The target is a winged helix-turn-helix domain-containing protein from Lactobacillaceae.

Target sequence: MCPFRTYTVDCKINPNSVRINFTIYHNYYNGELTINFDSQTVKVNQNEIHLTPTEYKVLIILAENTSRVLTHRYLLKEVWGTESVEDTSSLRVTIATLRKKIEVNTQNQYIKTHIGVGYQMVQLDS

Starting nanobody, numbered sequentially: QVQLVESGGGLVQAGGSLRLSCAASGSLSDDDAFGWYRQAPGKQRELVAAIYFDGDTKYADSVKGRFTLSRDNAKNTVYLQMNSLKPEDTAVYYCNVRGSSRYWGQGTQVTVSS

Predicted complex (target, then binder):
Amino acid sequence: MCPFRTYTVDCKINPNSVRINFTIYHNYYNGELTINFDSQTVKVNQNEIHLTPTEYKVLIILAENTSRVLTHRYLLKEVWGTESVEDTSSLRVTIATLRKKIEVNTQNQYIKTHIGVGYQMVQLDS
Amino acid sequence: QVQLVESGGGLVQAGGSLRLSCAASGSLSDDDAFGWYRQAPGKQRELVAAIYFDGDTKYADSVKGRFTLSRDNAKNTVYLQMNSLKPEDTAVYYCNVRGSSRYWGQGTQVTVSS
């Protein structure tokens, strides 16, 4: 199952630029989890859920790297811009909140913990 | 390396109570959630209850109001108080760092006689 779906691409050629501008609308599908990146809408089993901006940013980084283990250091840098990994409290709270919100069906464990290393979005069977 | 040890299982009459314990040893992050799971013969393992880093809990519908999770951070131990037990609660109960495939306990048998 592909976690990403790419839709229509808008191409515009600007006479002051050689670059073609692309707008890609896509959805992420993983088990009961759906993310519409254009509207920033997240649904679990068709029910829309509310995420804070920080929760959403962590979620999409994990989703964009589905199956890859992302380290505490990487996530802290990408989401919080910190070079320090001595305090993972903000990441830990965000992961806990995400799990509570997206793992509503207790059979679906989307976020895998790699203790001492980091976190991984797992591709579930539908 | 983390090791999880469950205890507190046993045989109990319907309507009775048991308290399960899960003691964690080794290097364990405080940001991980713990889950209690159960597996009856011939069935898939199912989540019973979870306790999160911030102390919030979640319960399966079948146990809401009867089971209560708590956590003792000083002892690095999670407890499952099981009240008003029913024969359908009979299973092997496991604790696990939620979302980890590596850190399961050995399991403790709970048997509820009618």

All structures and binding effects here are computed predictions, not measurements.

In the nanobody, CDR1's Ala33 makes no steady contact, while CDR2's Tyr52 rests against target Lys100. What do Ala33→Met and Tyr52→Phe do together?

Prediction: The mutant scores below the starting design. Its position on the target is uncertain, so neither swap can be blamed.

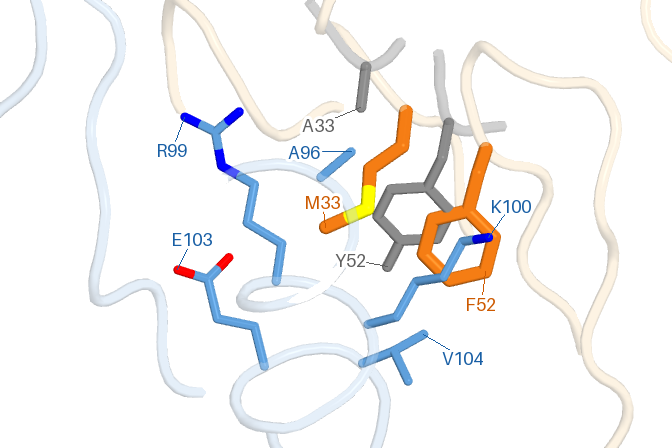
Tyr52→Phe and Ala33→Met (old side chains gray, new orange) near target Lys100 and Val104 (blue). These views use one predicted model apiece and draw its polar contacts as dashes; a bond that most other predictions lack is treated as absent in the text.

CDR1's Asp30 grazes target Arg92, and Asp31 salt-bridges that arginine and hydrogen-bonds target Tyr119. CDR3's Gly99 bonds through its backbone to target Gln109 and Thr113. How do Asp30→Tyr, Asp31→Glu and Gly99→Ala fare?

Prediction: They are expected to reduce affinity. No reliable pose emerges, though a methyl at 99 might crowd the close backbone pairing.

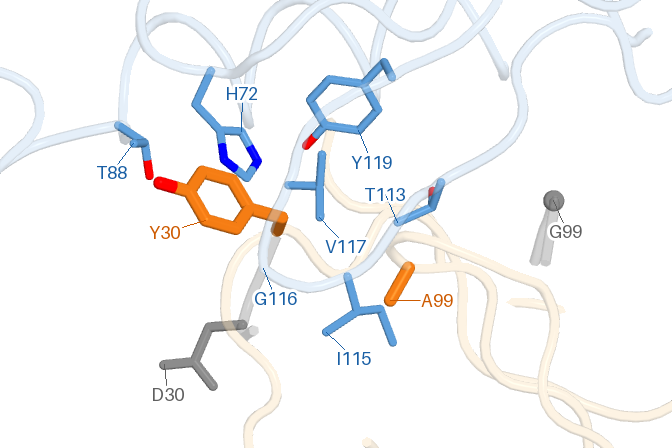
Gly99→Ala and Asp30→Tyr, overlaid on the earlier pose, with target Thr113, Ile115 and Tyr119.

In CDR3, Arg98 salt-bridges target Glu103 and Ser101 hydrogen-bonds target Lys112. What follows from Arg98→Lys with Ser101→Gly?

Prediction: The pair is predicted to weaken binding. Both swaps reduce hydrogen-bonding capacity, but the pose is too doubtful to show what matters.

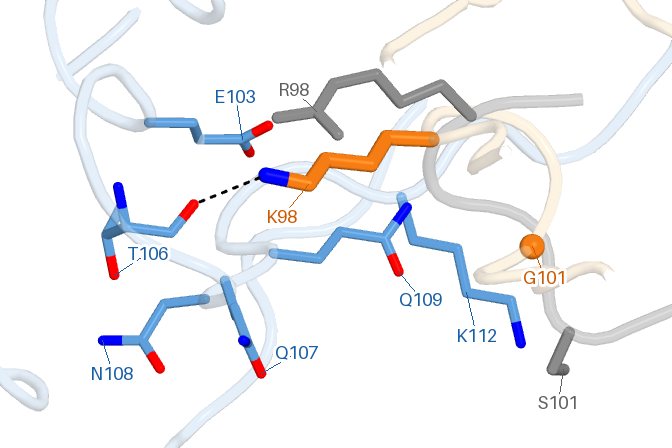
Arg98→Lys and Ser101→Gly with target Glu103 and Lys112.

CDR1's Asp32 only brushes target Thr113 and Ile115. What if Asp32→Ser joins Tyr52→Phe and Arg98→Lys, whose original residues meet target Lys100 and Glu103?

Prediction: This mutant scores below the start, with no trustworthy contacts to explain why.

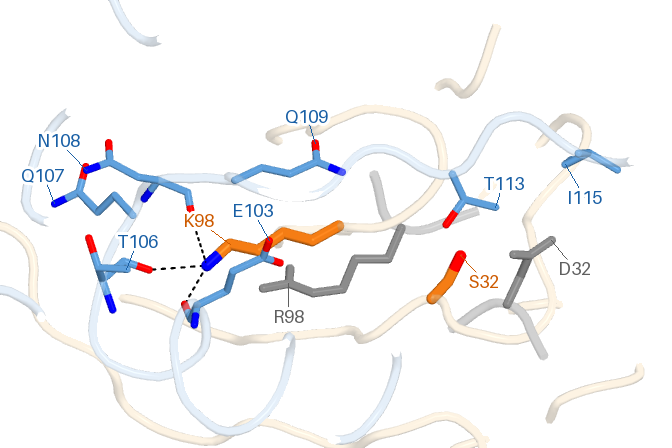
Arg98→Lys and Asp32→Ser with target Glu103, Thr113 and Ile115.

What does Arg98→Lys do alone, at the salt bridge to target Glu103?

Prediction: The swap is expected to reduce affinity. The pose is unresolved, but charge alone seems insufficient, since lysine keeps it while lacking arginine's reach and broad hydrogen-bonding group.

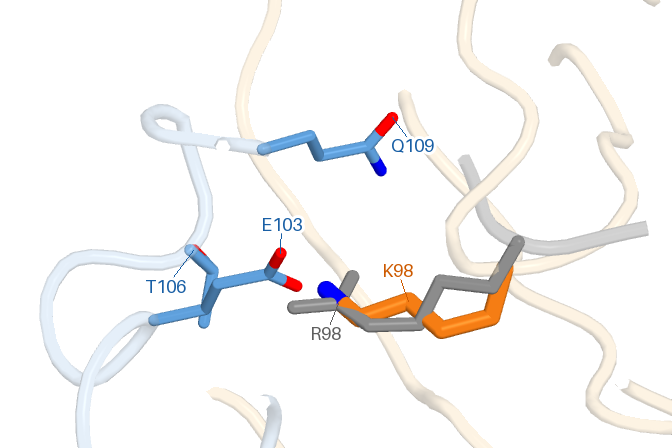
Arg98→Lys with target Glu103, Thr106 and Gln109.

Asp30 lies just within reach of target Arg92. How does Asp30→Phe compare?

Prediction: It scores below the start, which remains the working design. No dependable pose appears; an aromatic ring may suit this peripheral spot poorly.

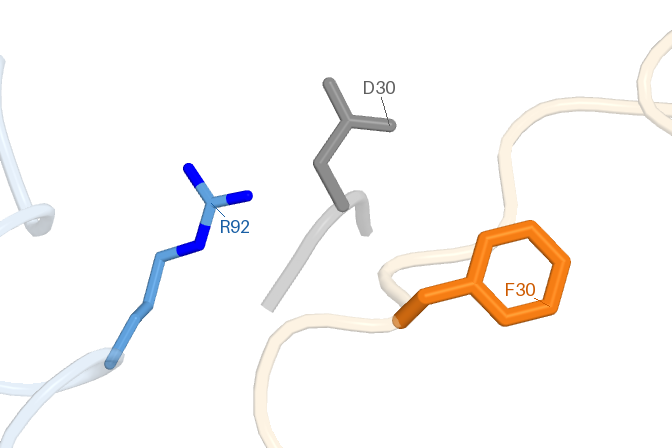
Asp30→Phe, overlaid on the earlier pose, with target Arg92.

CDR1's Phe34 has no steady contact, Tyr52 meets target Lys100, and Ser101 bonds to target Lys112. What comes of Phe34→Trp, Tyr52→Phe and Ser101→Gly?

Prediction: The trio is predicted to strengthen binding and becomes the working design. The pose shifts: Phe52 packs against target Lys100 and Val104, Gly101 skims target Gln109, and Trp34 makes no steady contact. Framework Tyr37 trades target Gln109 for Val104's backbone, and framework Arg45 reaches target Gln107. Trp34 may reshape the loops from within, but no swap earns individual credit.

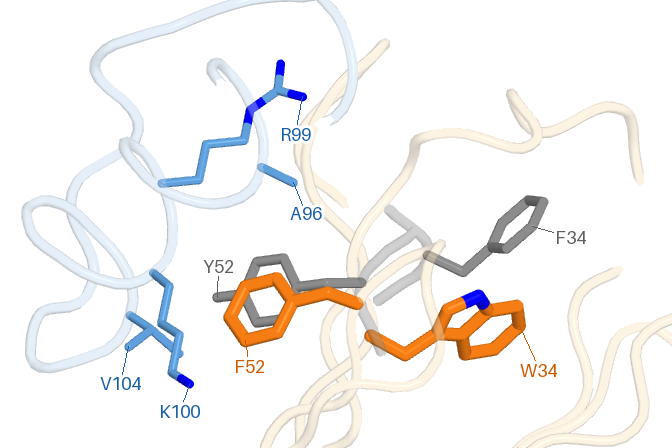
Tyr52→Phe and Phe34→Trp with target Lys100 and Val104.

Asp31 and CDR2's Asp56 pair with target Arg92 and Lys100, while Gly99's backbone meets target Thr113. What about Asp31→Ser, Asp56→Val and Gly99→Ser?

Prediction: The mutant scores far below the working design and has no credible pose. Removing acids that face a positively charged helix is a plausible cause.

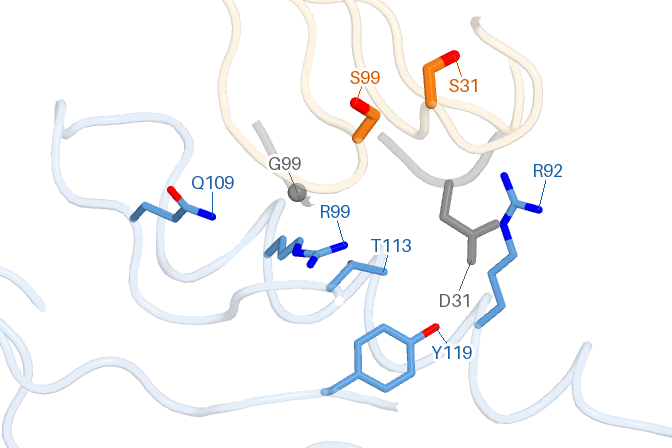
Gly99→Ser and Asp31→Ser with target Arg92, Gln109 and Thr113.

CDR1's Ser29 now lies against target Ile115. What is the effect of Ser29→Thr?

Prediction: Affinity is expected to drop sharply. The pose becomes uncertain; perhaps there is no room for an added methyl.

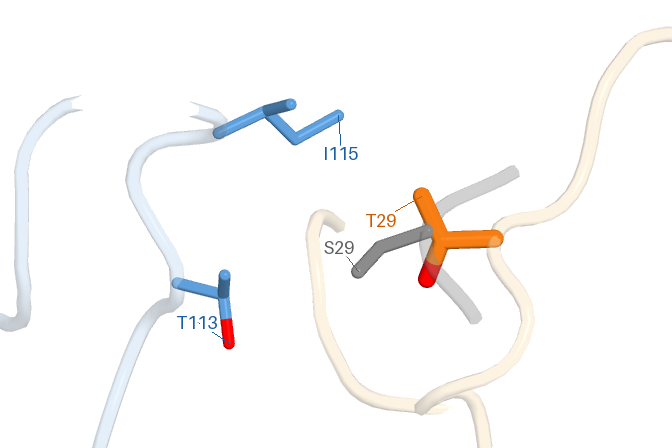
Ser29→Thr with target Thr113 and Ile115.

Ser29 touches target Ile115, and Phe52 touches target Lys100 and Val104. How do Ser29→Leu and Phe52→Trp perform?

Prediction: They are predicted to weaken binding greatly. Without a reliable pose the cause is unclear, though crowding at 29 would fit both leucine and threonine.

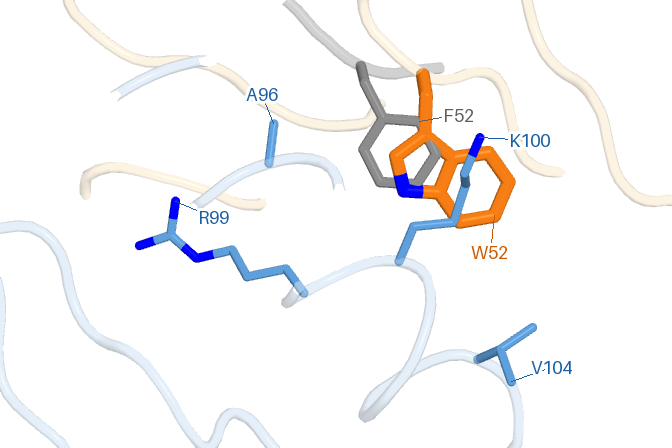
Phe52→Trp with target Ala96, Lys100 and Val104.

Ala33 still makes no steady contact. What does Ala33→Met do on its own?

Prediction: This mutant scores far above the working design and replaces it. Met33 reaches target Val104, probably extending the hydrophobic patch beside Phe52. Binder Arg98 gains packing against target Gln109, while binder Lys58 loses its bond to target Asn105. The same swap featured in a losing mutant earlier, so its value may depend on Trp34, Gly101 or the shifted pose.

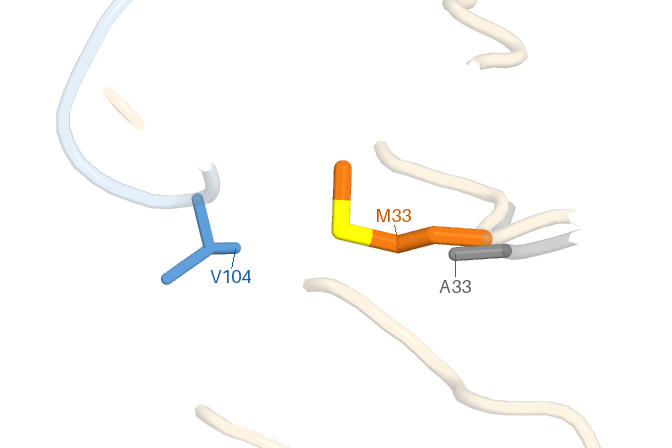
Ala33→Met with target Val104.

Asp31 engages target Arg92 and Tyr119, and Arg98 now hydrogen-bonds the backbone of target Glu103, Thr106 and Asn108. What happens with Asp31→Gln and Arg98→Met?

Prediction: The swaps are expected to reduce affinity. Gln31 hardly reaches Arg92, and Met98 merely leans on Glu103. Losing the salt bridge, the backbone bonds or both likely accounts for it.

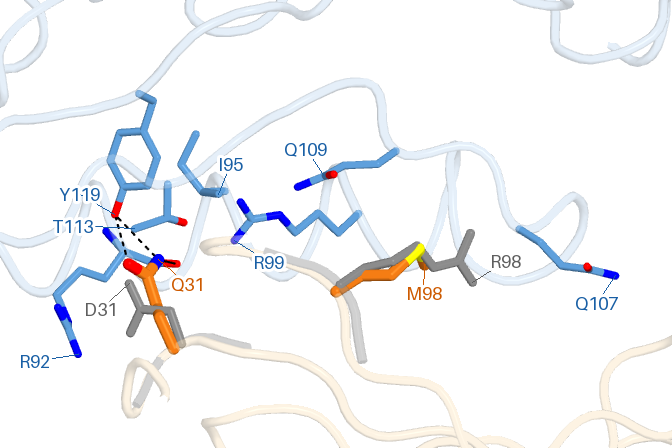
Arg98→Met and Asp31→Gln with target Arg92, Gln107 and Gln109.

CDR1's Leu28 makes only glancing contact with target Ile115. Does Leu28→Ile matter?

Prediction: The mutant scores about level with the working design, which is kept. Ile28 has no steady contact, and Asp31's bond to target Tyr119 disappears, suggesting neither interaction contributes much.

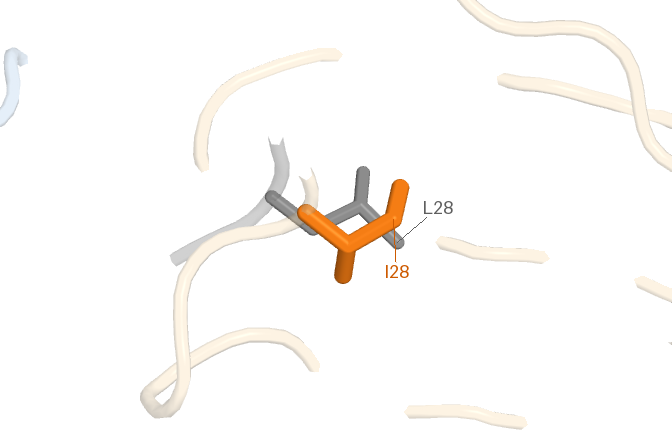
Leu28→Ile, with no target residue close enough to draw.

Arg98 bonds to the backbone around target Thr106, while Gly101 skims target Gln109. Where do Arg98→Leu and Gly101→Arg lead?

Prediction: Binding is predicted to weaken considerably. Leu98 packs against target Arg99, Glu103 and Gln109, but its side chain cannot hydrogen-bond, a likely cost. Arg101 only brushes Gln109, and new contacts elsewhere in CDR3 do not compensate.

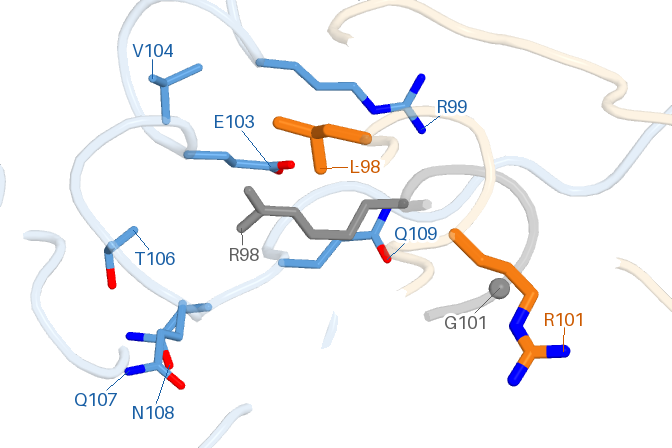
Arg98→Leu and Gly101→Arg with target Glu103, Thr106 and Gln109.

CDR2's Phe53 covers target Arg92, Val93 and Ala96, Asp31 pairs with Arg92, and Arg98 holds the target's loop backbone. How do Asp31→Glu, Phe53→Ile and Arg98→Lys fare?

Prediction: The mutant scores far below the working design. Glu31 moves its salt bridge to target Arg99, Ile53 retains only Ala96, and Lys98 misses target Asn108 and Gln109. Charge and hydrophobicity are preserved, so side-chain shape probably matters.

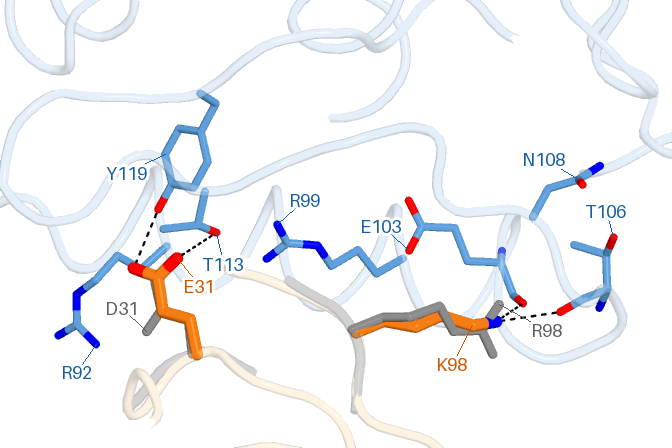
Arg98→Lys and Asp31→Glu with target Arg92, Arg99, Glu103 and Asn108.

Asp56 salt-bridges target Lys100, and CDR3's Ser100 rests on target Ile115. What results from Asp56→Ser with Ser100→Arg?

Prediction: A large loss of affinity is expected. Ser56 scarcely contacts the lysine, while Arg100 still meets Ile115. The missing salt bridge and added positive charge may both hurt against this basic surface.

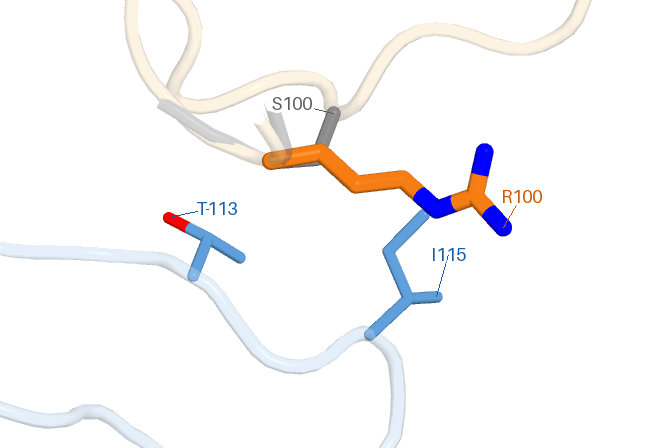
Ser100→Arg with target Thr113 and Ile115.

Asp30 grazes target Arg92, while CDR3's Arg102 bonds to target Gln107's backbone and packs against Gln109. What do Asp30→Pro and Arg102→Asn bring?

Prediction: They are predicted to strengthen binding greatly, and both are carried forward. Asn102 keeps arginine's contacts, Pro30 makes no steady ones, and Asp31's bond to target Tyr119 is lost. Contacts do not explain the gain; proline may stiffen CDR1, or shedding a positive charge may help.

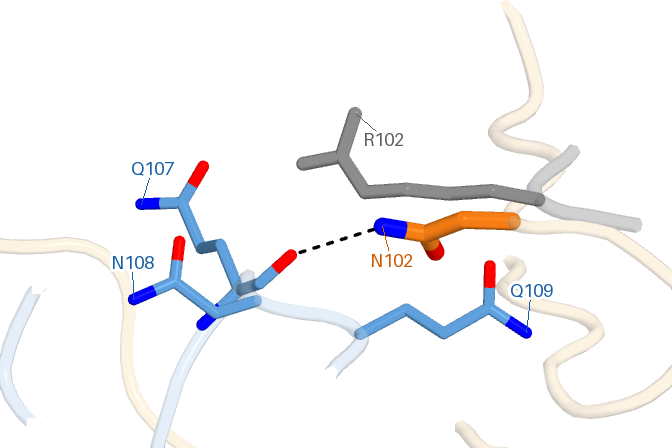
Arg102→Asn with target Gln107, Asn108 and Gln109.

The best design overall carries Asp30→Pro, Ala33→Met, Phe34→Trp, Tyr52→Phe, Ser101→Gly and Arg102→Asn. It scores far above the start, with a confidently modelled interface.

Final sequence: QVQLVESGGGLVQAGGSLRLSCAASGSLSPDDMWGWYRQAPGKQRELVAAIFFDGDTKYADSVKGRFTLSRDNAKNTVYLQMNSLKPEDTAVYYCNVRGSGNYWGQGTQVTVSS

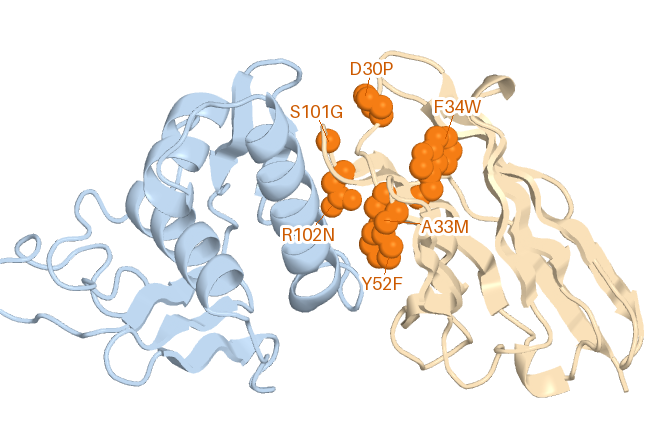
The final complex, with the target pale blue, the binder pale orange and changed side chains as orange spheres.

Against this target, the predictions favor aspartates at binder positions 31, 54 and 56, facing target Arg92 and Lys100. They favor Phe53 across the target helix, with Met33 and Phe52 forming a hydrophobic patch against target Val104. CDR3 does best with Arg98 bonding to the backbone of target Glu103, Thr106 and Asn108, and Gly99 pairing with target Thr113. Trp34, Gly101, Pro30 and Asn102 belong to favored combinations, though their separate contributions are unknown.

The predictions argue against replacing Arg98, even with lysine, and against enlarging Ser29 or placing an aromatic ring at 30. Removing the interface acids, enlarging Gly99 and adding arginines to CDR3 also look unfavorable, though that evidence comes only from combined swaps.